# A nanobody against a bacterial DUF3795 domain-containing protein

The nanobody covers two neighboring parts of this bacterial DUF3795 domain-containing protein: the end of a short helix, and a loop where hydrophobic side chains sit among charged ones. Nothing here has been assayed, and both the structures and the effects on binding are model predictions.

Target sequence: MAKNIACCGLDCDECLAYKATVSNSDELRKQTADQWSKMFNGNIEPETINCLGCKSEVLFSHCNVCEIRKCSLDKGLDNCGKCSQFSCETVEGVLQHAPEARVNLERIKNFQ

Starting nanobody: QVQLQESGGGLVQAGGSLRLSCAASGRTSSLEIMGWFRQAPGKEREFVATVVVYNDPLVYADFVKGRFTLSRDNAKNMVYLQMNSLKPEDTAVYYCGAATRYYYDYGYRLEWYWGQGTQVTVSS

Co-folded model of the target and the binder:
Amino acid sequence: MAKNIACCGLDCDECLAYKATVSNSDELRKQTADQWSKMFNGNIEPETINCLGCKSEVLFSHCNVCEIRKCSLDKGLDNCGKCSQFSCETVEGVLQHAPEARVNLERIKNFQ
Amino acid sequence: QVQLQESGGGLVQAGGSLRLSCAASGRTSSLEIMGWFRQAPGKEREFVATVVVYNDPLVYADFVKGRFTLSRDNAKNMVYLQMNSLKPEDTAVYYCGAATRYYYDYGYRLEWYWGQGTQVTVSS
């Protein structure tokens, strides 16, 4: 079972930005910045690739506006799998494109 | 702004064990990561193991393969690296590393600090 789960169910241990941060790897930061620059049609600098998980203070800029993160934290939940209203329309915006996140959250929901 | 003091290095025969310690002092209220890196002669410094302070997830480099265990004493800002089943290729200077957060451009970023290093030598 994945142990480092974001509010939306994604596995931080599989995230290049998290990996780059916890290992302080300039190589992984450059790789992440290149991929995300193409994906977001932007120019992301490697030194901005820092993330210690959506419940931490150290976040990549997109995490500061994530609706799922805000909702989960406001309710005092570790993730949406702990929410009595799972799987709401908001989290479905991520889960439709990330089947692994759904598996993680459903496991957490069913384990209760 | 953060000082790191390592101890516990030394000479050991292959198959032996050592325990490294690192204490953080100074402006430690913003510590986010602590851990260990190593640098063998002629090689770049490489990641060994870190802990994220918030909820203590431990992260290890692949070459560790269960031989090393990282632990942390939250009250004392200490991290320890228990190294078992040591091999000659583990010979290196081991550095304690720590990262603190700082605010910049609508978010937090990390600044890394390093200790002086402690020599670990594993003889065959």

Residues are numbered sequentially along each chain, without an antibody numbering scheme. Mutations are always in the binder, and each trial builds on the running best.

At the start, binder Phe37, Phe47, Thr50, Val59 and Trp112 meet target Val22 to Asn24. Binder Glu32, Ile33, Val52, Tyr54, Arg101, Tyr108 and Leu110 reach the loop from target Leu52 to Val58.

## Trial 1: E32P/L58E/D105N

Consider E32P/L58E/D105N, which is predicted to improve binding. In CDR1, Pro32 rests on target Leu52 and Val58 as glutamate did, while Glu58 in CDR2 makes no lasting contact. In CDR3, Asn105 gains a hydrogen bond to target Glu45, which aspartate would tend to repel. Binder Arg101 and Tyr108 also gain hydrogen bonds, to target Glu57 and Asn50 respectively. Removing acids near an acidic surface may help, though no mutation is isolated. All three carry forward.

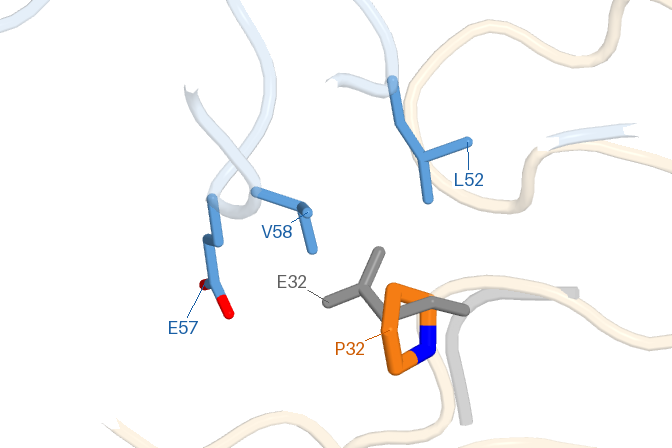
E32P beside target Leu52, Glu57 and Val58, with the old side chain gray, the new one orange and target residues blue. In every panel, a dashed line is a polar contact in that particular model; the description keeps to bonds found in a majority of the models.

## Trial 2: P32V/V52F/R101N

The P32V/V52F/R101N variant binds far worse in the model, which finds no reliable placement for it. In the running best, Val52 of CDR2 fits against target Tyr18 and Leu52, and Arg101 forms a salt bridge with target Glu57. Phenylalanine may be too bulky, and asparagine cannot supply the charge. The variant is dropped.

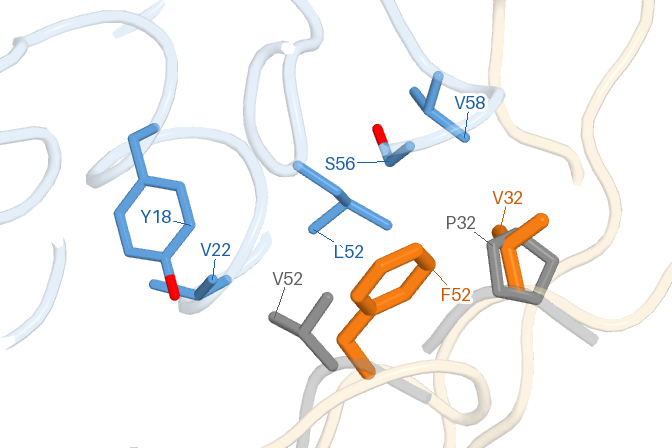
V52F and P32V near target Tyr18, Val22, Leu52, Ser56 and Val58.

## Trial 3: R109L/L110Y

R109L/L110Y is predicted to leave the binder much less able to bind, again without a trustworthy pose. In CDR3, Arg109 pairs with target Glu45 and lies against Glu47, while Leu110 contacts target Asn50 and Val58. Leucine is a poor match for acids and tyrosine may crowd its site, but either could be responsible. Neither is kept.

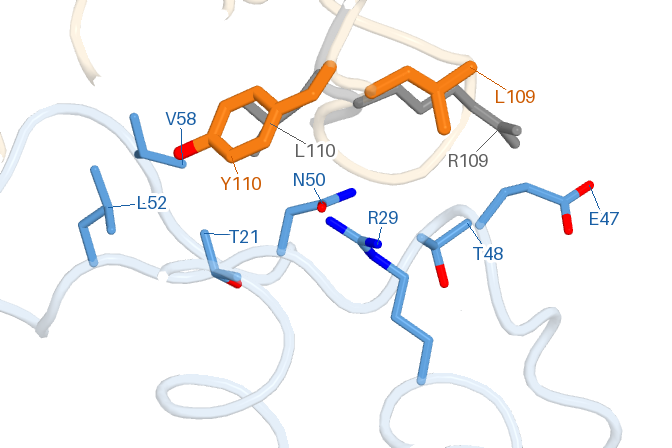
L110Y and R109L among target Thr21, Arg29, Glu47, Thr48, Asn50, Leu52 and Val58.

## Trial 4: P32T/P57F

P32T/P57F strengthens predicted binding. Thr32 keeps contact with target Val58 but gives up Leu52. In CDR2, Pro57 only grazes target Tyr18, whereas Phe57 reaches target Lys3 and Asn4. A ring lying against lysine's long side chain is a plausible gain, although Thr32 may contribute too. Both join the running best.

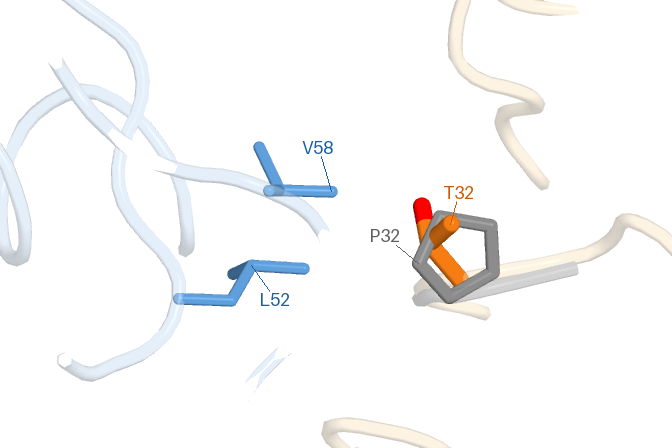
P32T beside target Leu52 and Val58.

## Trial 5: V52L/Y54A/R109W

For V52L/Y54A/R109W, the predicted call is greatly reduced binding, with no dependable pose. The mutations enlarge the side chain facing target Leu52, remove the CDR2 ring lying on target Lys55 and Ser56, and put a bulky, uncharged group beside target Glu45 and Glu47. Any of these could hurt, and the running best stays.

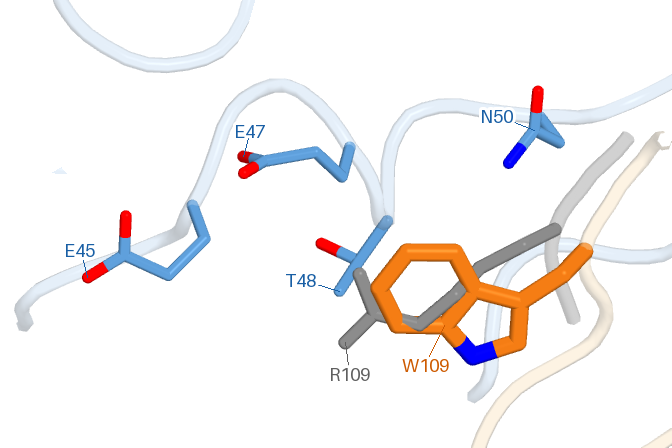
R109W near target Glu45, Glu47, Thr48 and Asn50.

## Trial 6: F57N/R101L

F57N/R101L is expected to lower affinity sharply. Asn57 forms hydrogen bonds to target Lys3, Asp13 and Tyr18. Leu101 still touches target Val58 but loses arginine's salt bridge and hydrogen bond with Glu57. That loss is the likelier cause, and the new bonds evidently do not compensate. The pair is discarded.

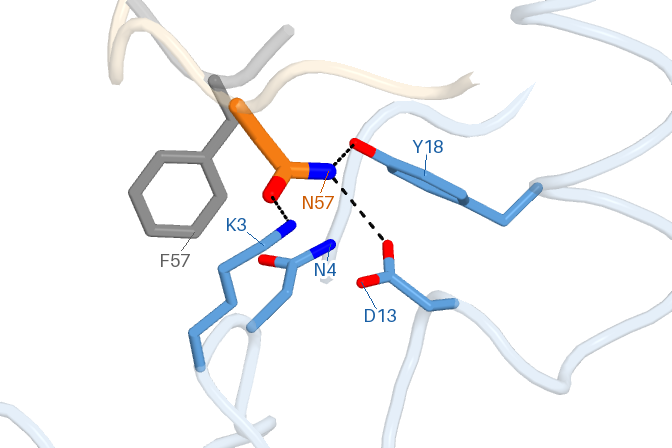
F57N with target Lys3, Asn4, Asp13 and Tyr18.

## Trial 7: T50S/R101F/Y108F

Consider T50S/R101F/Y108F, which greatly worsens modelled binding. Ser50 preserves the hydrogen bond to the backbone of target Val22. Phe108 keeps its backbone bond to target Asn50 and lies on Val58 and Leu59. Phe101 covers target Glu57 and Val58 but offers neither charge nor hydrogen bond, again suggesting that nonpolar contact cannot replace arginine here. None is kept.

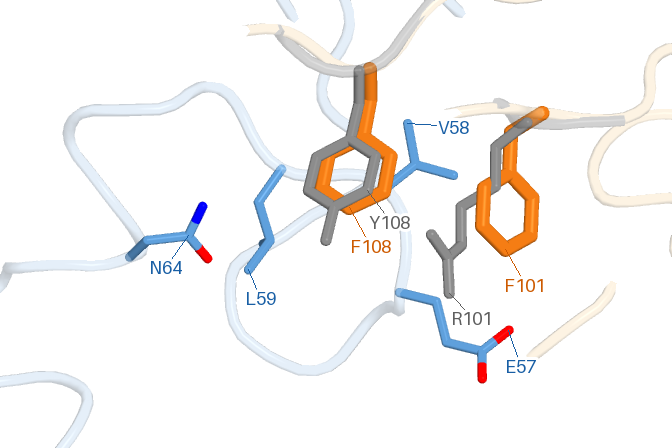
Y108F and R101F beside target Glu57, Val58, Leu59 and Asn64.

## Trial 8: Y54R/R109G/L110M

The Y54R/R109G/L110M variant is predicted to bind worse. Arg54 keeps tyrosine's contacts but brings a positive charge next to target Lys55. Gly109 loses target Glu45 and Glu47 and just brushes Asn50. Met110 retains leucine's contacts and adds target Thr21, so positions 54 and 109 look the more likely culprits. The running best is unchanged.

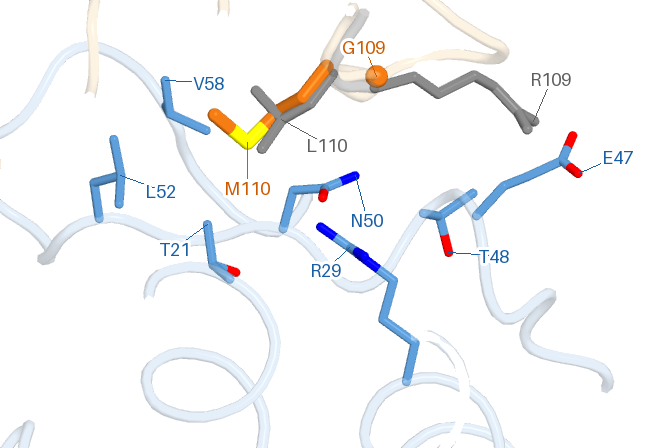
L110M and R109G among target Thr21, Arg29, Glu47, Thr48, Asn50, Leu52 and Val58.

## Trial 9: I33K/T50D/W112E

I33K/T50D/W112E is expected to leave the binder far less able to bind, and no convincing complex emerges. In the running best, Ile33 sits against target Val22 and Leu52, Thr50 bonds to the Val22 backbone, and Trp112 both contacts and bonds to target Asn24. Burying three charges against this uncharged patch is probably costly. All are dropped.

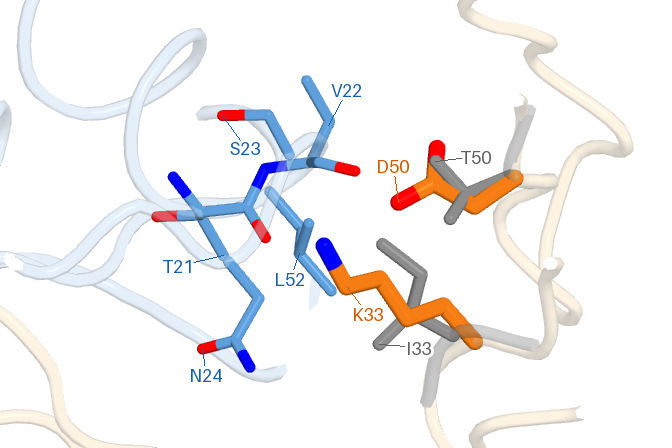
I33K and T50D near target Thr21, Val22, Ser23, Asn24 and Leu52, with the variant overlaid on the earlier design's pose.

## Trial 10: T32K/G107R/L110M

T32K/G107R/L110M leaves predicted binding about as it is. Lys32 adds a salt bridge to target Glu57, Arg107 in CDR3 reaches target Thr48 and Ser61, and Met110 reproduces leucine's contacts. Binder Asn105 loses target Glu45, and binder Arg109 loses Glu47. Gains and losses may cancel, and methionine appears tolerable at 110. The variant is not adopted.

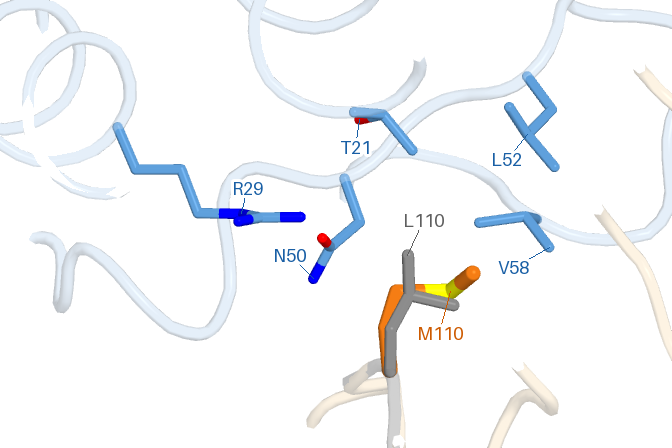
L110M with target Thr21, Arg29, Asn50, Leu52 and Val58.

## Trial 11: F57N/A99N

For F57N/A99N, the prediction is essentially no change in binding. Asn57 trades phenylalanine's contacts for hydrogen bonds to target Asp13 and Tyr18, while position 99 in CDR3 has no lasting contact either way. Position 57 thus seems to accept polar or aromatic residues, which points to R101L as the problem in trial 6. The running best keeps Phe57 and Ala99.

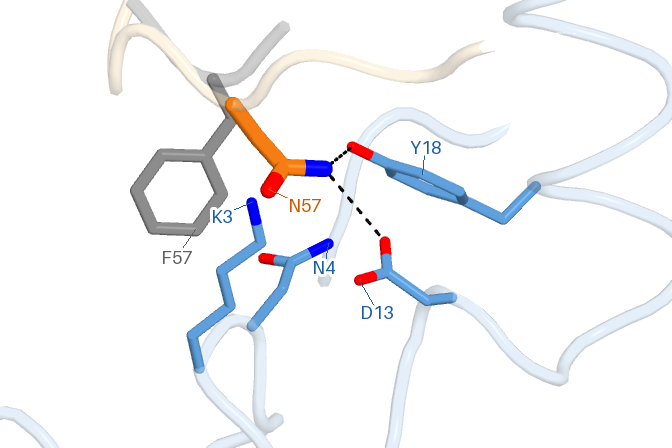
F57N beside target Lys3, Asn4, Asp13 and Tyr18.

## Trial 12: Y106E/R109K

Y106E/R109K is expected to raise affinity. Tyr106 has no persistent contact, whereas Glu106 bonds through its backbone to target Asn64. Lys109 stays against target Glu47 but loses the salt bridge to Glu45. Binder Tyr104 now bonds to that glutamate in place of Asn105 and touches target Thr48, while binder Tyr108 gains target Val58. The benefit may come from CDR3 settling differently as a whole. Both mutations carry forward.

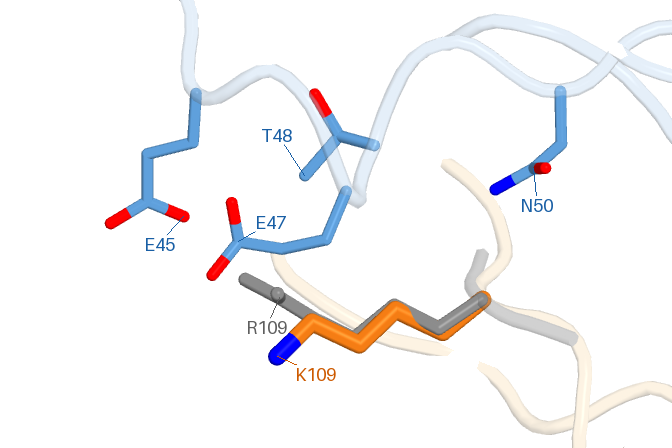
R109K near target Glu45, Glu47, Thr48 and Asn50.

## Trial 13: Y108Q/K109N

Consider Y108Q/K109N, which worsens computed binding. Tyr108 lies on target Val58 and Leu59 and makes backbone hydrogen bonds with Asn50 and Leu59, but Gln108 touches only target Glu57. Asn109 exchanges target Glu47 for a bond to Asn50, and binder Tyr104 loses its contacts. The aromatic ring may help hold CDR3 in place. Neither mutation is kept.

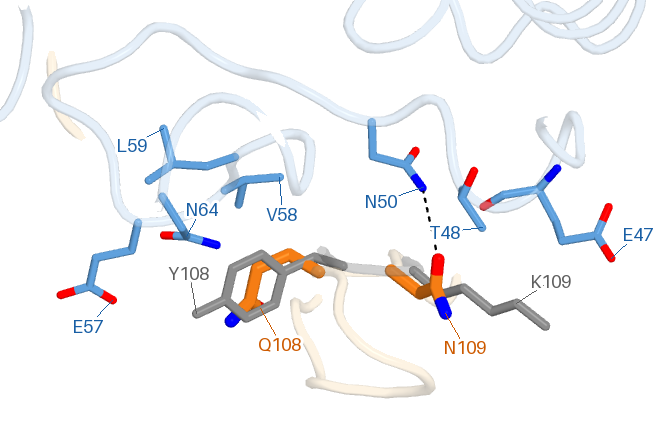
Y108Q and K109N among target Glu47, Thr48, Asn50, Glu57, Val58, Leu59 and Asn64.

## Trial 14: Y108L/L110F

The Y108L/L110F variant binds less well in the model. Phe110 keeps target Asn50 and Val58 and adds Thr21, but Leu108 makes no stable contact and binder Tyr104 again disengages. Hydrophobicity alone seems insufficient at 108, although the larger residue at 110 could share the blame. The running best stands.

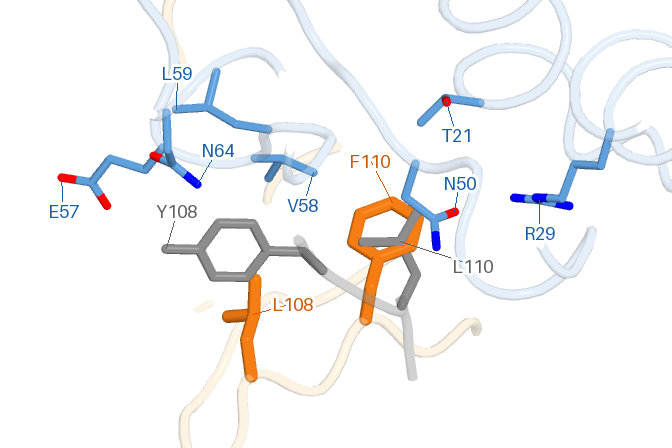
L110F and Y108L with target Thr21, Arg29, Asn50, Glu57, Val58, Leu59 and Asn64.

## Trial 15: Y54R/V59T/L110R

Y54R/V59T/L110R is predicted to leave the binder less able to bind. Arg54 still meets target Lys55 and Ser56, and Thr59 in CDR2 still meets target Val22. Arg110 keeps target Val58 but loses Asn50, and binder Tyr104, Glu106 and Lys109 each lose an interaction. A charge in leucine's place may unsettle CDR3, and Arg54 may repel Lys55. The set is discarded.

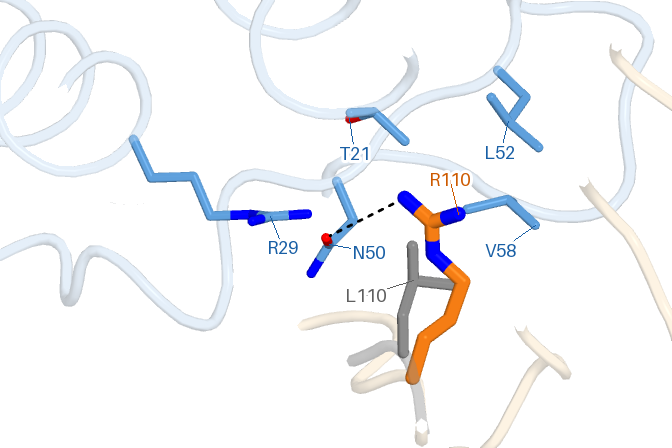
L110R near target Thr21, Arg29, Asn50, Leu52 and Val58.

## Trial 16: Y54K/Y108M

Y54K/Y108M greatly weakens predicted binding. Lys54 hardly reaches target Lys55, whose charge it shares. Met108 retains target Val58 but loses Leu59 and both backbone bonds, and binder Tyr104 comes away too. Weakening two holds on the same target loop may explain the size of the drop. Both tyrosines stay.

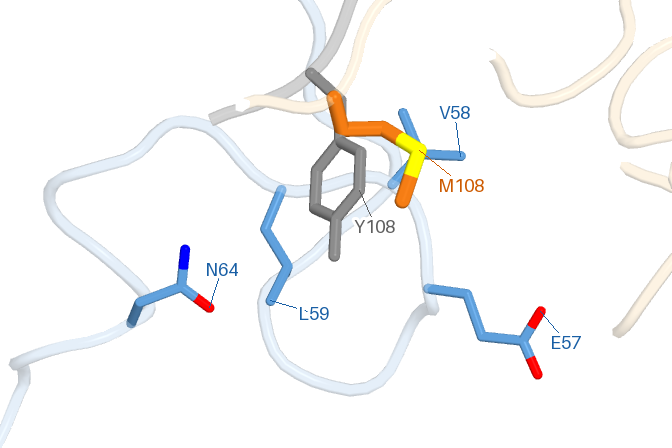
Y108M beside target Glu57, Val58, Leu59 and Asn64.

## Trial 17: K109N/L110S

For K109N/L110S, the predicted call is much weaker binding. Asn109 again swaps target Glu47 for Asn50, while Ser110 only skims target Thr21, Asn50 and Val58. Binder Arg101 also loses target Val58, and binder Tyr104 loses its bond to Glu45. Serine probably leaves a gap that leucine fills. Neither mutation carries forward.

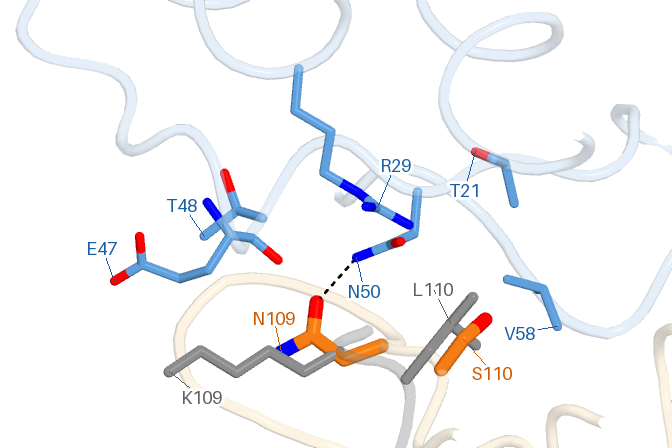
L110S and K109N among target Thr21, Arg29, Glu47, Thr48, Asn50 and Val58.

## Trial 18: T50N/Y54S

T50N/Y54S is expected to lower affinity. Asn50 maintains the bond to the backbone of target Val22, but Ser54 loses target Lys55 and Ser56. The missing ring is the simplest explanation, though a cost from Asn50 cannot be excluded. The variant is dropped.

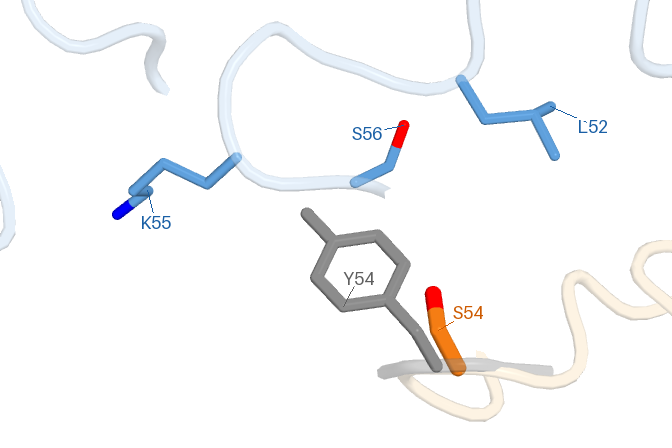
Y54S with target Leu52, Lys55 and Ser56.

## The best design

The overall best comes from trial 12 and differs from the start by E32T/P57F/L58E/D105N/Y106E/R109K. It is predicted to bind far better than the starting nanobody, and its interface is modelled with confidence.

Final sequence: QVQLQESGGGLVQAGGSLRLSCAASGRTSSLTIMGWFRQAPGKEREFVATVVVYNDFEVYADFVKGRFTLSRDNAKNMVYLQMNSLKPEDTAVYYCGAATRYYYNEGYKLEWYWGQGTQVTVSS

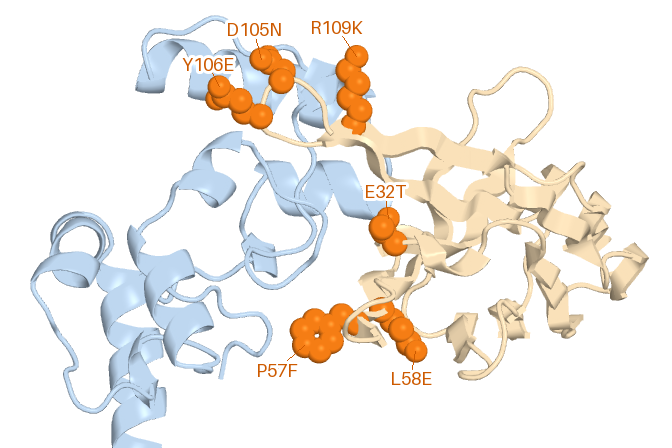
The whole final complex, with the target pale blue, the binder pale orange and side chains that differ from the start as orange spheres.

## What this target wants from a binder

Because mutations come in groups, preferences at single positions are inferences. Along the target loop from Asn50 to Leu59, the predictions favor binder Arg101 paired with target Glu57, Tyr108 over target Val58 and Leu59, and Tyr54 against target Lys55 and Ser56. Binder position 110 suits a medium-sized hydrophobic residue, leucine or perhaps methionine, and position 52 suits a compact valine.

Around target Val22 to Asn24, they favor keeping the uncharged surface formed by binder Ile33, Phe37, Phe47, Thr50, Val59 and Trp112, although the two phenylalanines are never varied. Near target Glu45 and Glu47, they favor a long basic side chain at binder 109 and hydrogen-bond donors such as binder Tyr104. Binder positions 32 and 57 are more permissive.

The predictions argue against removing the charge at binder 101 or 109, replacing the tyrosines at 54 or 108, enlarging 52, putting tiny, aromatic or charged residues at 110, and burying charges against the target's helix end. New hydrogen bonds elsewhere do not appear to make up for those changes.